The target is a bacterial DUF4325 domain-containing protein.

Target sequence: MDEVKKSVYQIVGNPVCVEADDGMKVYAVLKEFLDHNQTVSLSFLNVEMLTSAFLNTAIGLLYKDYPEEIIKRYVKLEDMQPTDAELLKRVVNTAKLYYKDPERMKKSVKAILGEE

Starting antibody Fv, numbered sequentially along each chain: VH: DVQLQESGPSLVKPSQTLSLTCSVTGDSVTSSVRSWIRKFPGNRLEYMGYVSSVGNTFYNPSLKSRISITRDTSKNQYYLDLNSVTTEDTATYYCANKNLDYWGQGTLVTVSA VL: DIVLTQSPATLSVTPGNSVSLSCRASQSIDEDLHWYQQKSHESPRLLIKYADTLESGIPSRFSGSGSGTDFTLSINSVETEDFGMYFCQQSYTRLFTFGGGTKLEIK

The predicted pose of the binder on its target:
């Protein structure tokens, strides 16, 4: 069965994926697949730079809206460099803890977006 | 393995443009995001910005109207241009890789009349 | 901008003793905090990445800890080659920022 493949580079339009607003574009694509119980393979090919600000919204925010088991079933991540995969692992672990302590995550998001 | 080397003038007059070159050896200039950082005499470090593999740039907002970062893939070099310098731009300038794990040796640029 | 505040500004230590250097962020930066050493006339040298991960080739007497806003670099049994400047740097956003540095000097 062919999986639907989506490119982070094509969704964002830039090999430098570093802003929360660009992360929201990726989140919106993934949300569509998850809401319809459809598998998606998200490729990081040609992505040359990532930040936690981007990944927290692109991937981390899924853990607010979906059970981990559902995310793991339907979202496959491909073509990550090892250091980027390690950063994503840290982002995911932080997101899981956040949903036990949402006030820490709210403060982090407000500071990144320039809200007081 | 990868080496970065800054070059350019050590003295620049106020209101002129500071222009520096980073020569990359052991790697292609387009294989990574390429950064410029500077260190002021008081040991304050400032990230200046980068150029991506496809030519997209980011500049520190404090410098955005004065800074340009470009590259020349045929020479395997990338460049810093800082316009309208003042004595406050006196600093040691470094080129560096994406994760700031490899830095050039640095070049001191003095802005003085 | 994410501001990193390092303390103390200067730390005097007798070789053989242990020290801790502090870096505080103006907002949570997760674990995206890195530590550098810079000796006179040298470029910065990466010591610790992502708060606690020792860079290859760095002596094990260096260690890091912390997350969120409070981070610590520890040097166990300081050696004479460890004197110099220490900077923290965040990579949480694309506008990387550095702390003001801590000077480690001989007591």
């Amino acid at each position: 069965m062919d999986e639907v493949k989506k490119s982070v580079y094509q969704i964002v339009g830039n090999p430098v994926c570093v802003e929360a607003d660009d992360g929201m574009k990726v989140y919106a694509v993934l949300k569509e697949f998850l809401d319809h119980n459809q598998t998606v393979s998200l490729s990081f090919l040609n992505v040359e730079m990532l930040t936690s600000a981007f990944l927290n919204t692109a991937i981390g925010l899924l853990y607010k809206d979906y059970p981990e088991e559902i995310i793991k079933r339907y979202v496959k991540l491909e073509d990550m460099q090892p250091t980027d995969a390690e950063l994503l692992k840290r982002v995911v672990n932080t997101a899981k803890l956040y949903y036990k302590d949402p006030e820490r995550m709210k403060k982090s998001v407000k500071a990144i977006l320039g809200e007081e | 393995d990868v080496q970065l080397q800054e070059s350019g003038p050590s003295l620049v007059k106020p209101s002129q443009t500071l222009s520096l070159t980073c020569s990359v050896t052991g790697d292609s200039v387009t294989s990574s995001v390429r950064s410029w950082i500077r260190k002021f005499p008081g040991n304050r470090l400032e990230y200046m910005g980068y150029v991506s593999s496809v030519g997209n740039t980011f500049y520190n907002p404090s410098l955005k109207s004065r800074i340009s970062i470009t590259r020349d893939t045929s020479k395997n070099q990338y460049y810093l241009d800082l316009n309208s310098v003042t004595t406050e731009d006196t600093a040691t300038y470094y080129c560096a890789n994406k994760n700031l794990d490899y830095w050039g040796q640095g070049t001191l640029v003095t802005v003085s009349a | 901008d994410i501001v990193l505040t390092q303390s103390p500004a200067t730390l005097s230590v007798t070789p053989g003793n242990s020290v801790s250097l502090s870096c505080r962020a103006s907002q949570s930066i997760d674990e995206d905090l890195h530590w550098y050493q810079q000796k006179s006339h040298e470029s910065p040298r990466l010591l610790i990445k992502y708060a606690d991960t020792l860079e290859s080739g760095i002596p094990s007497r260096f260690s890091g800890s912390g997350s969120g806003t409070d981070f610590t670099l520890s040097i166990n049994s300081v050696e004479t080659e460890d004197f110099g400047m220490y900077f923290c740097q965040q990579s949480y956003t694309r506008l990387f920022t550095f702390g003001g540095g801590t000077k480690l000097e001989i007591k």

All structures and binding effects described here are computed predictions, and none has been measured.

The first variant changes VH Lys98 to Phe, VL Glu31 to Ser and VL Thr53 to Asp, and predicted affinity is much lower. No reliable pose emerges. Lys98 hydrogen-bonds to the backbone of target Glu48 and packs against target Met49, while Thr53 hydrogen-bonds to target Arg90. Phenylalanine cannot replace lysine's hydrogen bond, a plausible but unseparated cause. The starting sequence remains the working design.

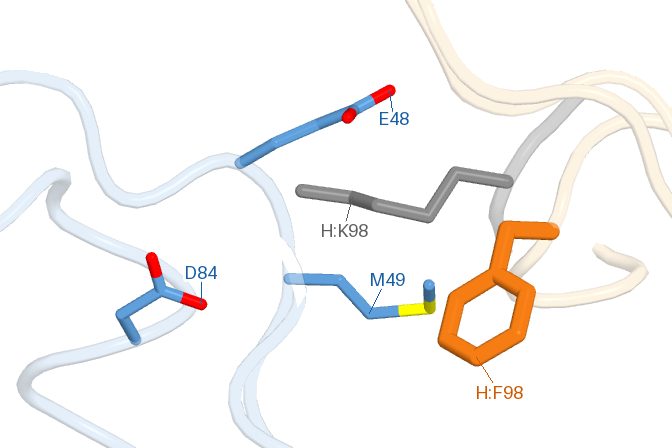
VH Lys98 to Phe near target Glu48, Met49 and Asp84, with the old side chain gray, the new one orange and target residues blue. Only one of the repeated predictions is pictured each time, with dashes for its possible hydrogen bonds; the description keeps to bonds found in a majority of the models.

With VH Ser32 to Thr and VH Val54 to Ile, the modelled interaction is essentially unchanged. Each mutation adds one carbon and preserves the contact: Thr32 still grazes target Glu48, and Ile54 still rests on target Pro15. Neither is kept.

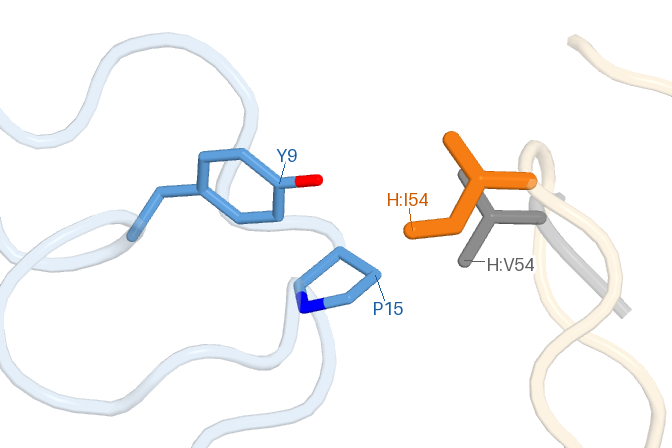
VH Val54 to Ile beside target Tyr9 and Pro15.

VL Arg94 to Pro with VL Phe96 to Thr makes the modelled interaction much weaker, leaving no dependable pose. Arg94 lies against target Val18 and forms a salt bridge with Glu19, and Phe96 covers target Met49. Proline may distort CDR-L3, and threonine offers methionine far less surface. Both are discarded.

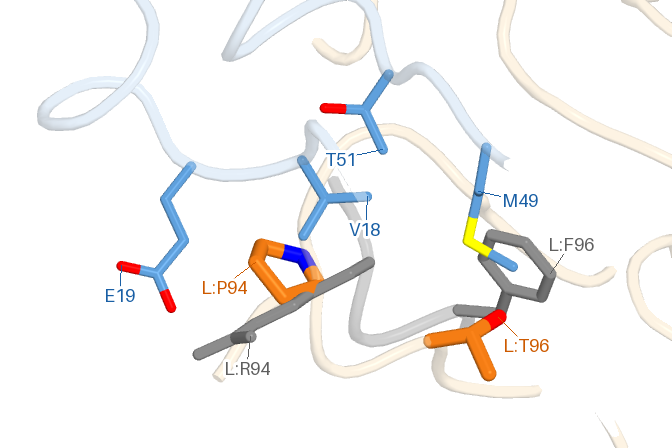
VL Arg94 to Pro and Phe96 to Thr, with target Val18, Glu19, Met49 and Thr51.

Combining VH Val33 to Thr, VH Ser52 to Leu and VL Asp30 to Ser lowers predicted affinity. The pose is uncertain, so only the old contacts offer clues. Threonine adds polarity where Val33 packs on target Glu48 and Met49, leucine may crowd target Pro15 and Val16, and serine may miss the hydrogen bond from Asp30 to target Asn56. The working design stands.

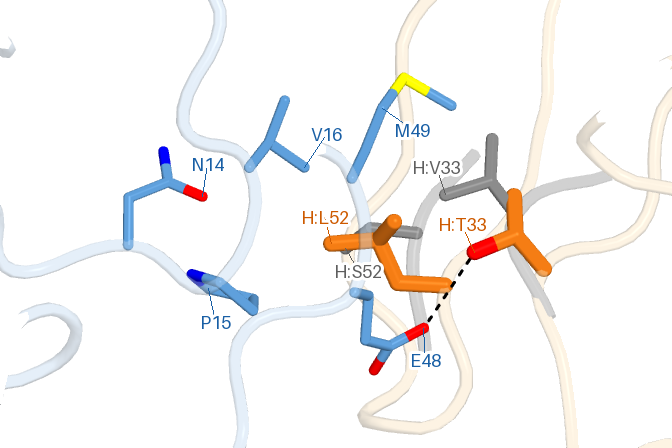
VH Ser52 to Leu and Val33 to Thr, with target Asn14, Pro15, Val16, Glu48 and Met49.

VH Ser52 to Gly and VL Arg94 to Ser leave predicted affinity about level. Gly52 gives up only faint contacts with target Pro15 and Val16. Ser94 still packs on target Val18 but loses the Glu19 salt bridge, which therefore looks dispensable. Neither mutation is adopted.

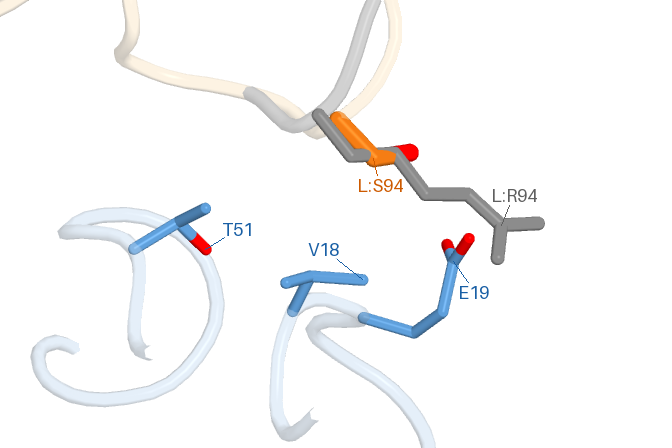
VL Arg94 to Ser near target Val18, Glu19 and Thr51.

For VL Asp30 to Ile with VL Asp32 to Val, the modelled interaction gets much weaker, and the antibody has no convincing placement. The aspartates hydrogen-bond to target Asn56 and Ser52, respectively. Hydrocarbon side chains cannot satisfy those polar groups, which probably explains the loss. Both aspartates stay.

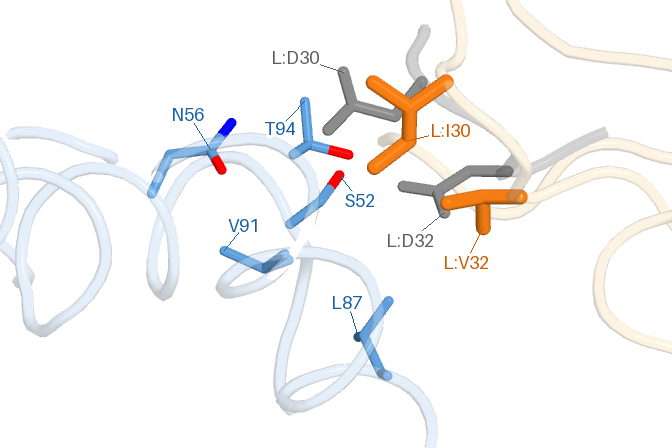
VL Asp30 to Ile and Asp32 to Val, with target Ser52, Asn56, Leu87, Val91 and Thr94.

Changing VL Tyr50 to Ala and VL Thr53 to Ala has little effect on predicted affinity. The ring's packing on target Leu87 and Arg90 dwindles to a light touch on Arg90, and the threonine's hydrogen bond to Arg90 disappears. These contacts apparently contribute little here. The alanines are not kept.

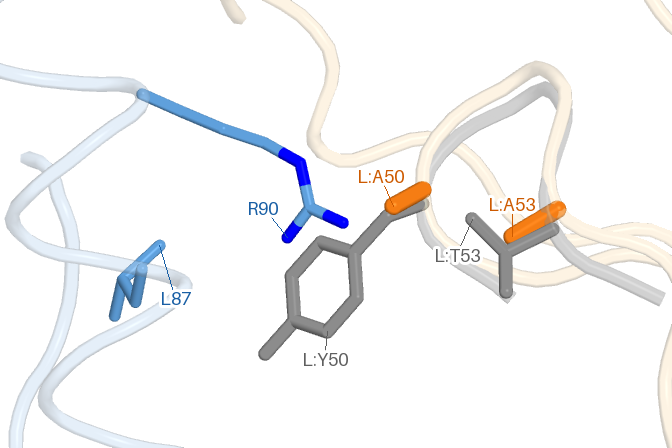
VL Tyr50 to Ala and Thr53 to Ala beside target Leu87 and Arg90.

VH Ser52 to Lys, VH Asn56 to Tyr and VL Ser91 to Ala together give much lower predicted affinity. No trustworthy pose results. Both VH mutations add bulk beside the target loop spanning Asn14 to Val16, where VH Asn56 hydrogen-bonds to Asn14, so crowding is a reasonable guess. Ser91 only brushes target Thr51. All three are dropped.

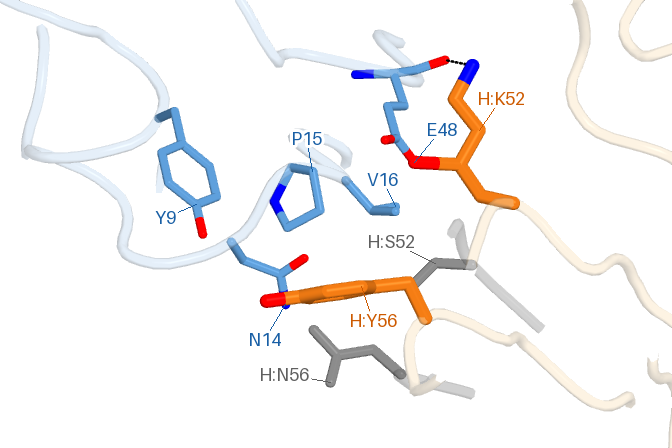
VH Ser52 to Lys and Asn56 to Tyr, with target Tyr9, Asn14, Pro15, Val16 and Glu48.

With VH Val33 to Leu and VL Arg94 to Glu, the modelled interaction gets stronger. Leu33 packs on target Met49, as valine does. Glu94 retains the packing on target Val18, but trades a salt bridge for a like charge near Glu19. These contacts do not explain the gain. This variant becomes the working design.

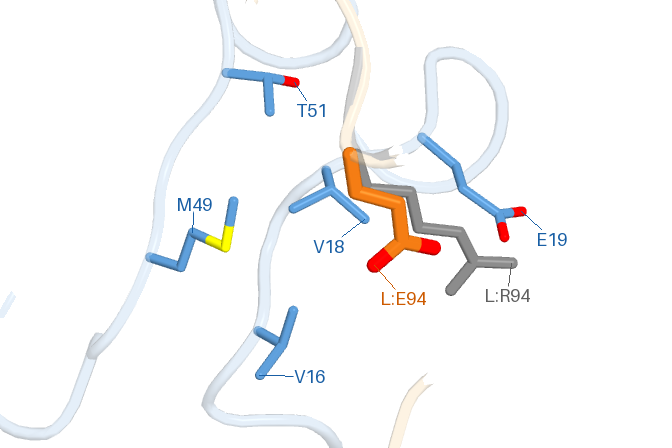
VL Arg94 to Glu near target Val16, Val18, Glu19, Met49 and Thr51.

Predicted affinity is higher with VL Tyr50 to Trp, VL Ser91 to Asp and VL Tyr92 to Phe. The larger Trp50 ring lies along target Thr83, Glu86 and Arg90, whereas tyrosine meets Leu87 and Arg90. Phe92 loses the hydrogen bond to target Asn56 but keeps its packing on Ser52 and Ala53 and its backbone hydrogen bond with Ala53. Asp91, like serine, only skims target Thr51. Broader aromatic coverage may help, though no mutation is tested alone. All three carry forward.

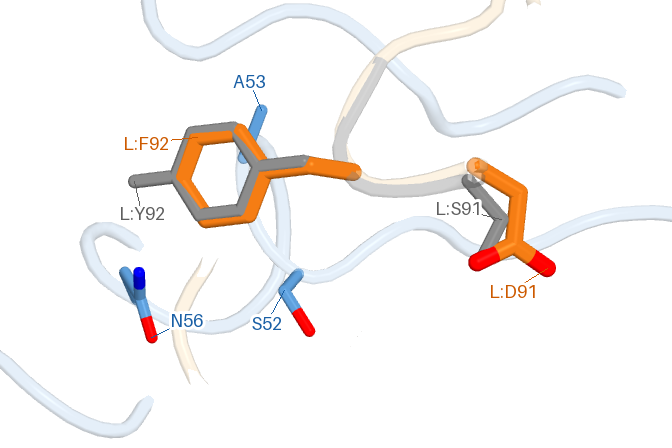
VL Tyr92 to Phe and Ser91 to Asp near target Ser52, Ala53 and Asn56, with the old binder laid onto the new pose.

Reverting VH Leu33 to Val while changing VH Asn56 to Thr strengthens the modelled interaction. In the working design, Leu33 also packs on target Glu48 and makes a backbone hydrogen bond to it, while Val33 keeps only the Met49 contact. Thr56 preserves the hydrogen bond to target Asn14 and adds packing on Val16, perhaps because it offers both a hydroxyl and a methyl group. Both mutations are retained.

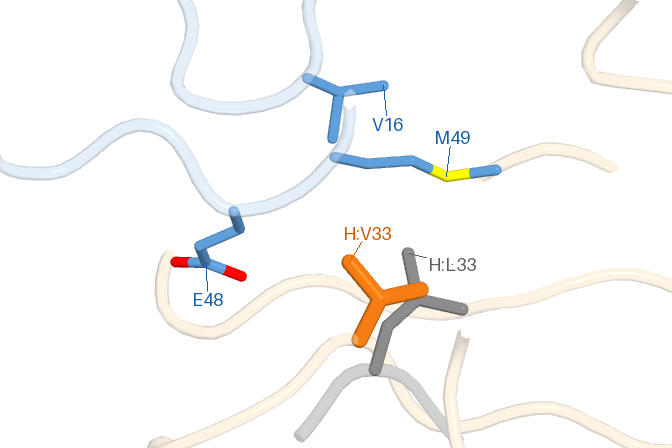
VH Leu33 to Val beside target Val16, Glu48 and Met49.

VH Tyr50 to Met with VL Thr93 to Asn leaves the modelled interaction about as strong as before. Methionine takes over the ring's packing on target Val16 and Met49, and position 93 stays marginal to target Thr51 and Ala53. VL Phe92 gains a backbone hydrogen bond with target Ser52, without evident benefit. The working design is unchanged.

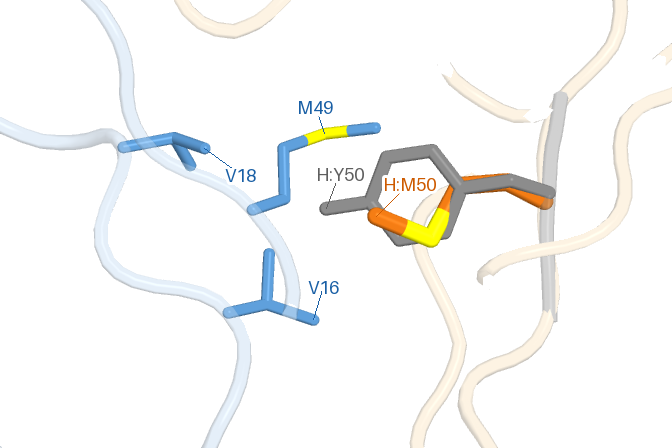
VH Tyr50 to Met near target Val16, Val18 and Met49.

Predicted affinity falls sharply with VH Ser52 to His and VH Ser53 to Asn. Ser53 holds target Glu48 through side-chain and backbone hydrogen bonds, which asparagine may disturb. Like the variants with leucine or lysine at VH 52, this one lacks a reliable pose, suggesting limited room there, though each carries other mutations. Both serines stay.

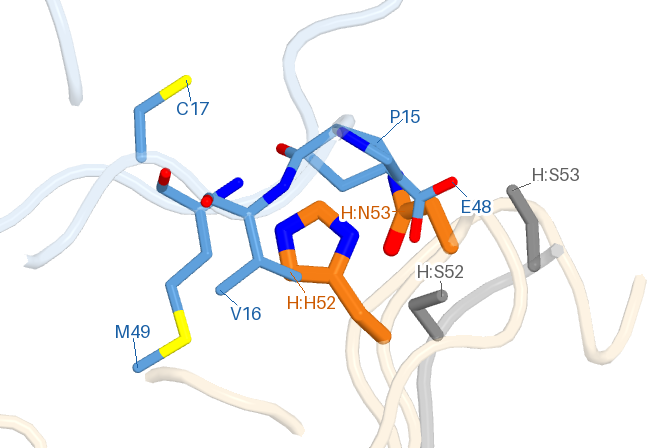
VH Ser52 to His and Ser53 to Asn, laid onto the earlier design's pose, with target Pro15, Val16, Cys17, Glu48 and Met49.

Pairing VH Tyr50 to Met with VH Asn99 to Arg raises predicted affinity. Asn99 scarcely reaches target Thr83, but the long, positive arginine forms a salt bridge with target Asp84 and hydrogen-bonds to the Leu50 backbone. Met50 now only grazes target Val16 and Met49, and it brought no gain in its earlier pairing, so arginine is the likelier contributor. Both enter the working design.

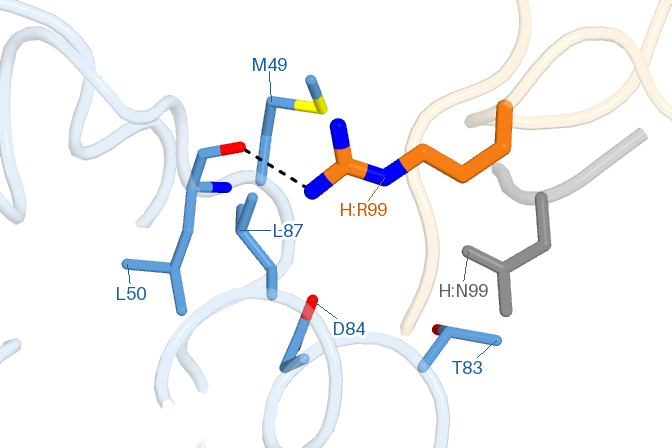
VH Asn99 to Arg, with target Met49, Leu50, Thr83, Asp84 and Leu87.

The modelled interaction gets much weaker with VH Ser32 to Asn, VH Arg99 to Pro and VL Asp52 to Pro. None of the new residues holds a steady contact. Arg99's bonds to target Leu50 and Asp84 vanish, as do Asp52's salt bridge with target Arg90 and VH Val33's packing on Met49. A new hydrogen bond from VH Ser52 to target Glu48 evidently cannot compensate, and the prolines may also reshape their loops. The variant is set aside.

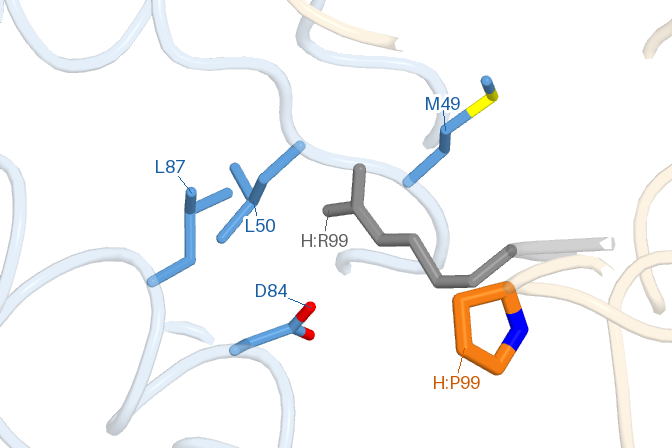
VH Arg99 to Pro near target Met49, Leu50, Asp84 and Leu87.

VH Ser31 to Asp, VH Lys98 to Arg and VL Asp32 to Leu yield much lower predicted affinity. Asp31 loses a faint contact with target Gln81. Arg98 keeps lysine's bonds to the target's Glu48 backbone and Asp84, but not the one to Gln81. Leu32 packs on target Ser52 and Leu87 in place of hydrogen-bonding to Ser52. Elsewhere, VH Arg99 swaps target Leu50 for Thr83, VH Thr56 gains contacts with Asn14, VH Val33 leaves Met49, and VL Asp30 releases Asn56. The polar network seems sensitive to these substitutions, and none is kept.

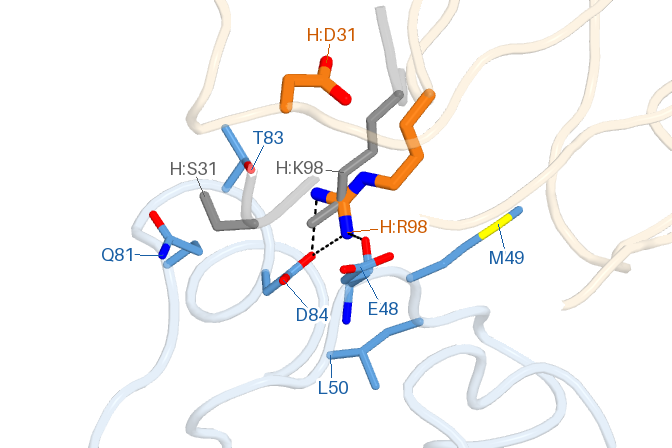
VH Lys98 to Arg and Ser31 to Asp, with target Glu48, Met49, Leu50, Gln81, Thr83 and Asp84.

The best design overall is the variant that introduces VH Arg99, with a confidently modelled interface and much higher predicted affinity than the start. It carries VH Met50, Thr56 and Arg99, and VL Trp50, Asp91, Phe92 and Glu94.

Final sequence: VH: DVQLQESGPSLVKPSQTLSLTCSVTGDSVTSSVRSWIRKFPGNRLEYMGMVSSVGTTFYNPSLKSRISITRDTSKNQYYLDLNSVTTEDTATYYCANKRLDYWGQGTLVTVSA VL: DIVLTQSPATLSVTPGNSVSLSCRASQSIDEDLHWYQQKSHESPRLLIKWADTLESGIPSRFSGSGSGTDFTLSINSVETEDFGMYFCQQDFTELFTFGGGTKLEIK

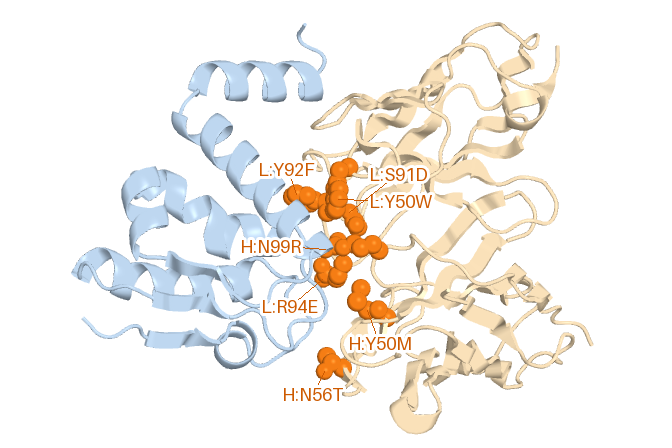
The whole final complex, with the target pale blue, the binder pale orange and side chains that differ from the start as orange spheres.

The predictions favor a binder that surrounds the target's Glu48 to Leu50 loop. VH Lys98 and Arg99 hydrogen-bond to its backbone and supply positive charge to target Asp84, VH Ser53 holds Glu48, and VH Val33 and VL Phe96 give Met49 nonpolar cover. Target Pro15 and Val16 suit compact, branched side chains such as VH Val54 and Thr56.

On the light chain, the models favor aspartates at VL 30 and 32 for target Asn56 and Ser52, and an aromatic ring at VL 92 against Ser52 and Ala53. Target Arg90 is met by acidic VL Glu31 and Asp52 and by VL Trp50, though alanine at VL 50 is tolerated in the starting design. VL 94 needs no positive charge for target Glu19.

Because the mutations come in groups, the cautions are inferences. The predictions disfavor bulk at VH 52, hydrophobic replacements for VL Asp30 and Asp32, substitution of VH Lys98, and proline at VH 99, VL 52 or VL 94.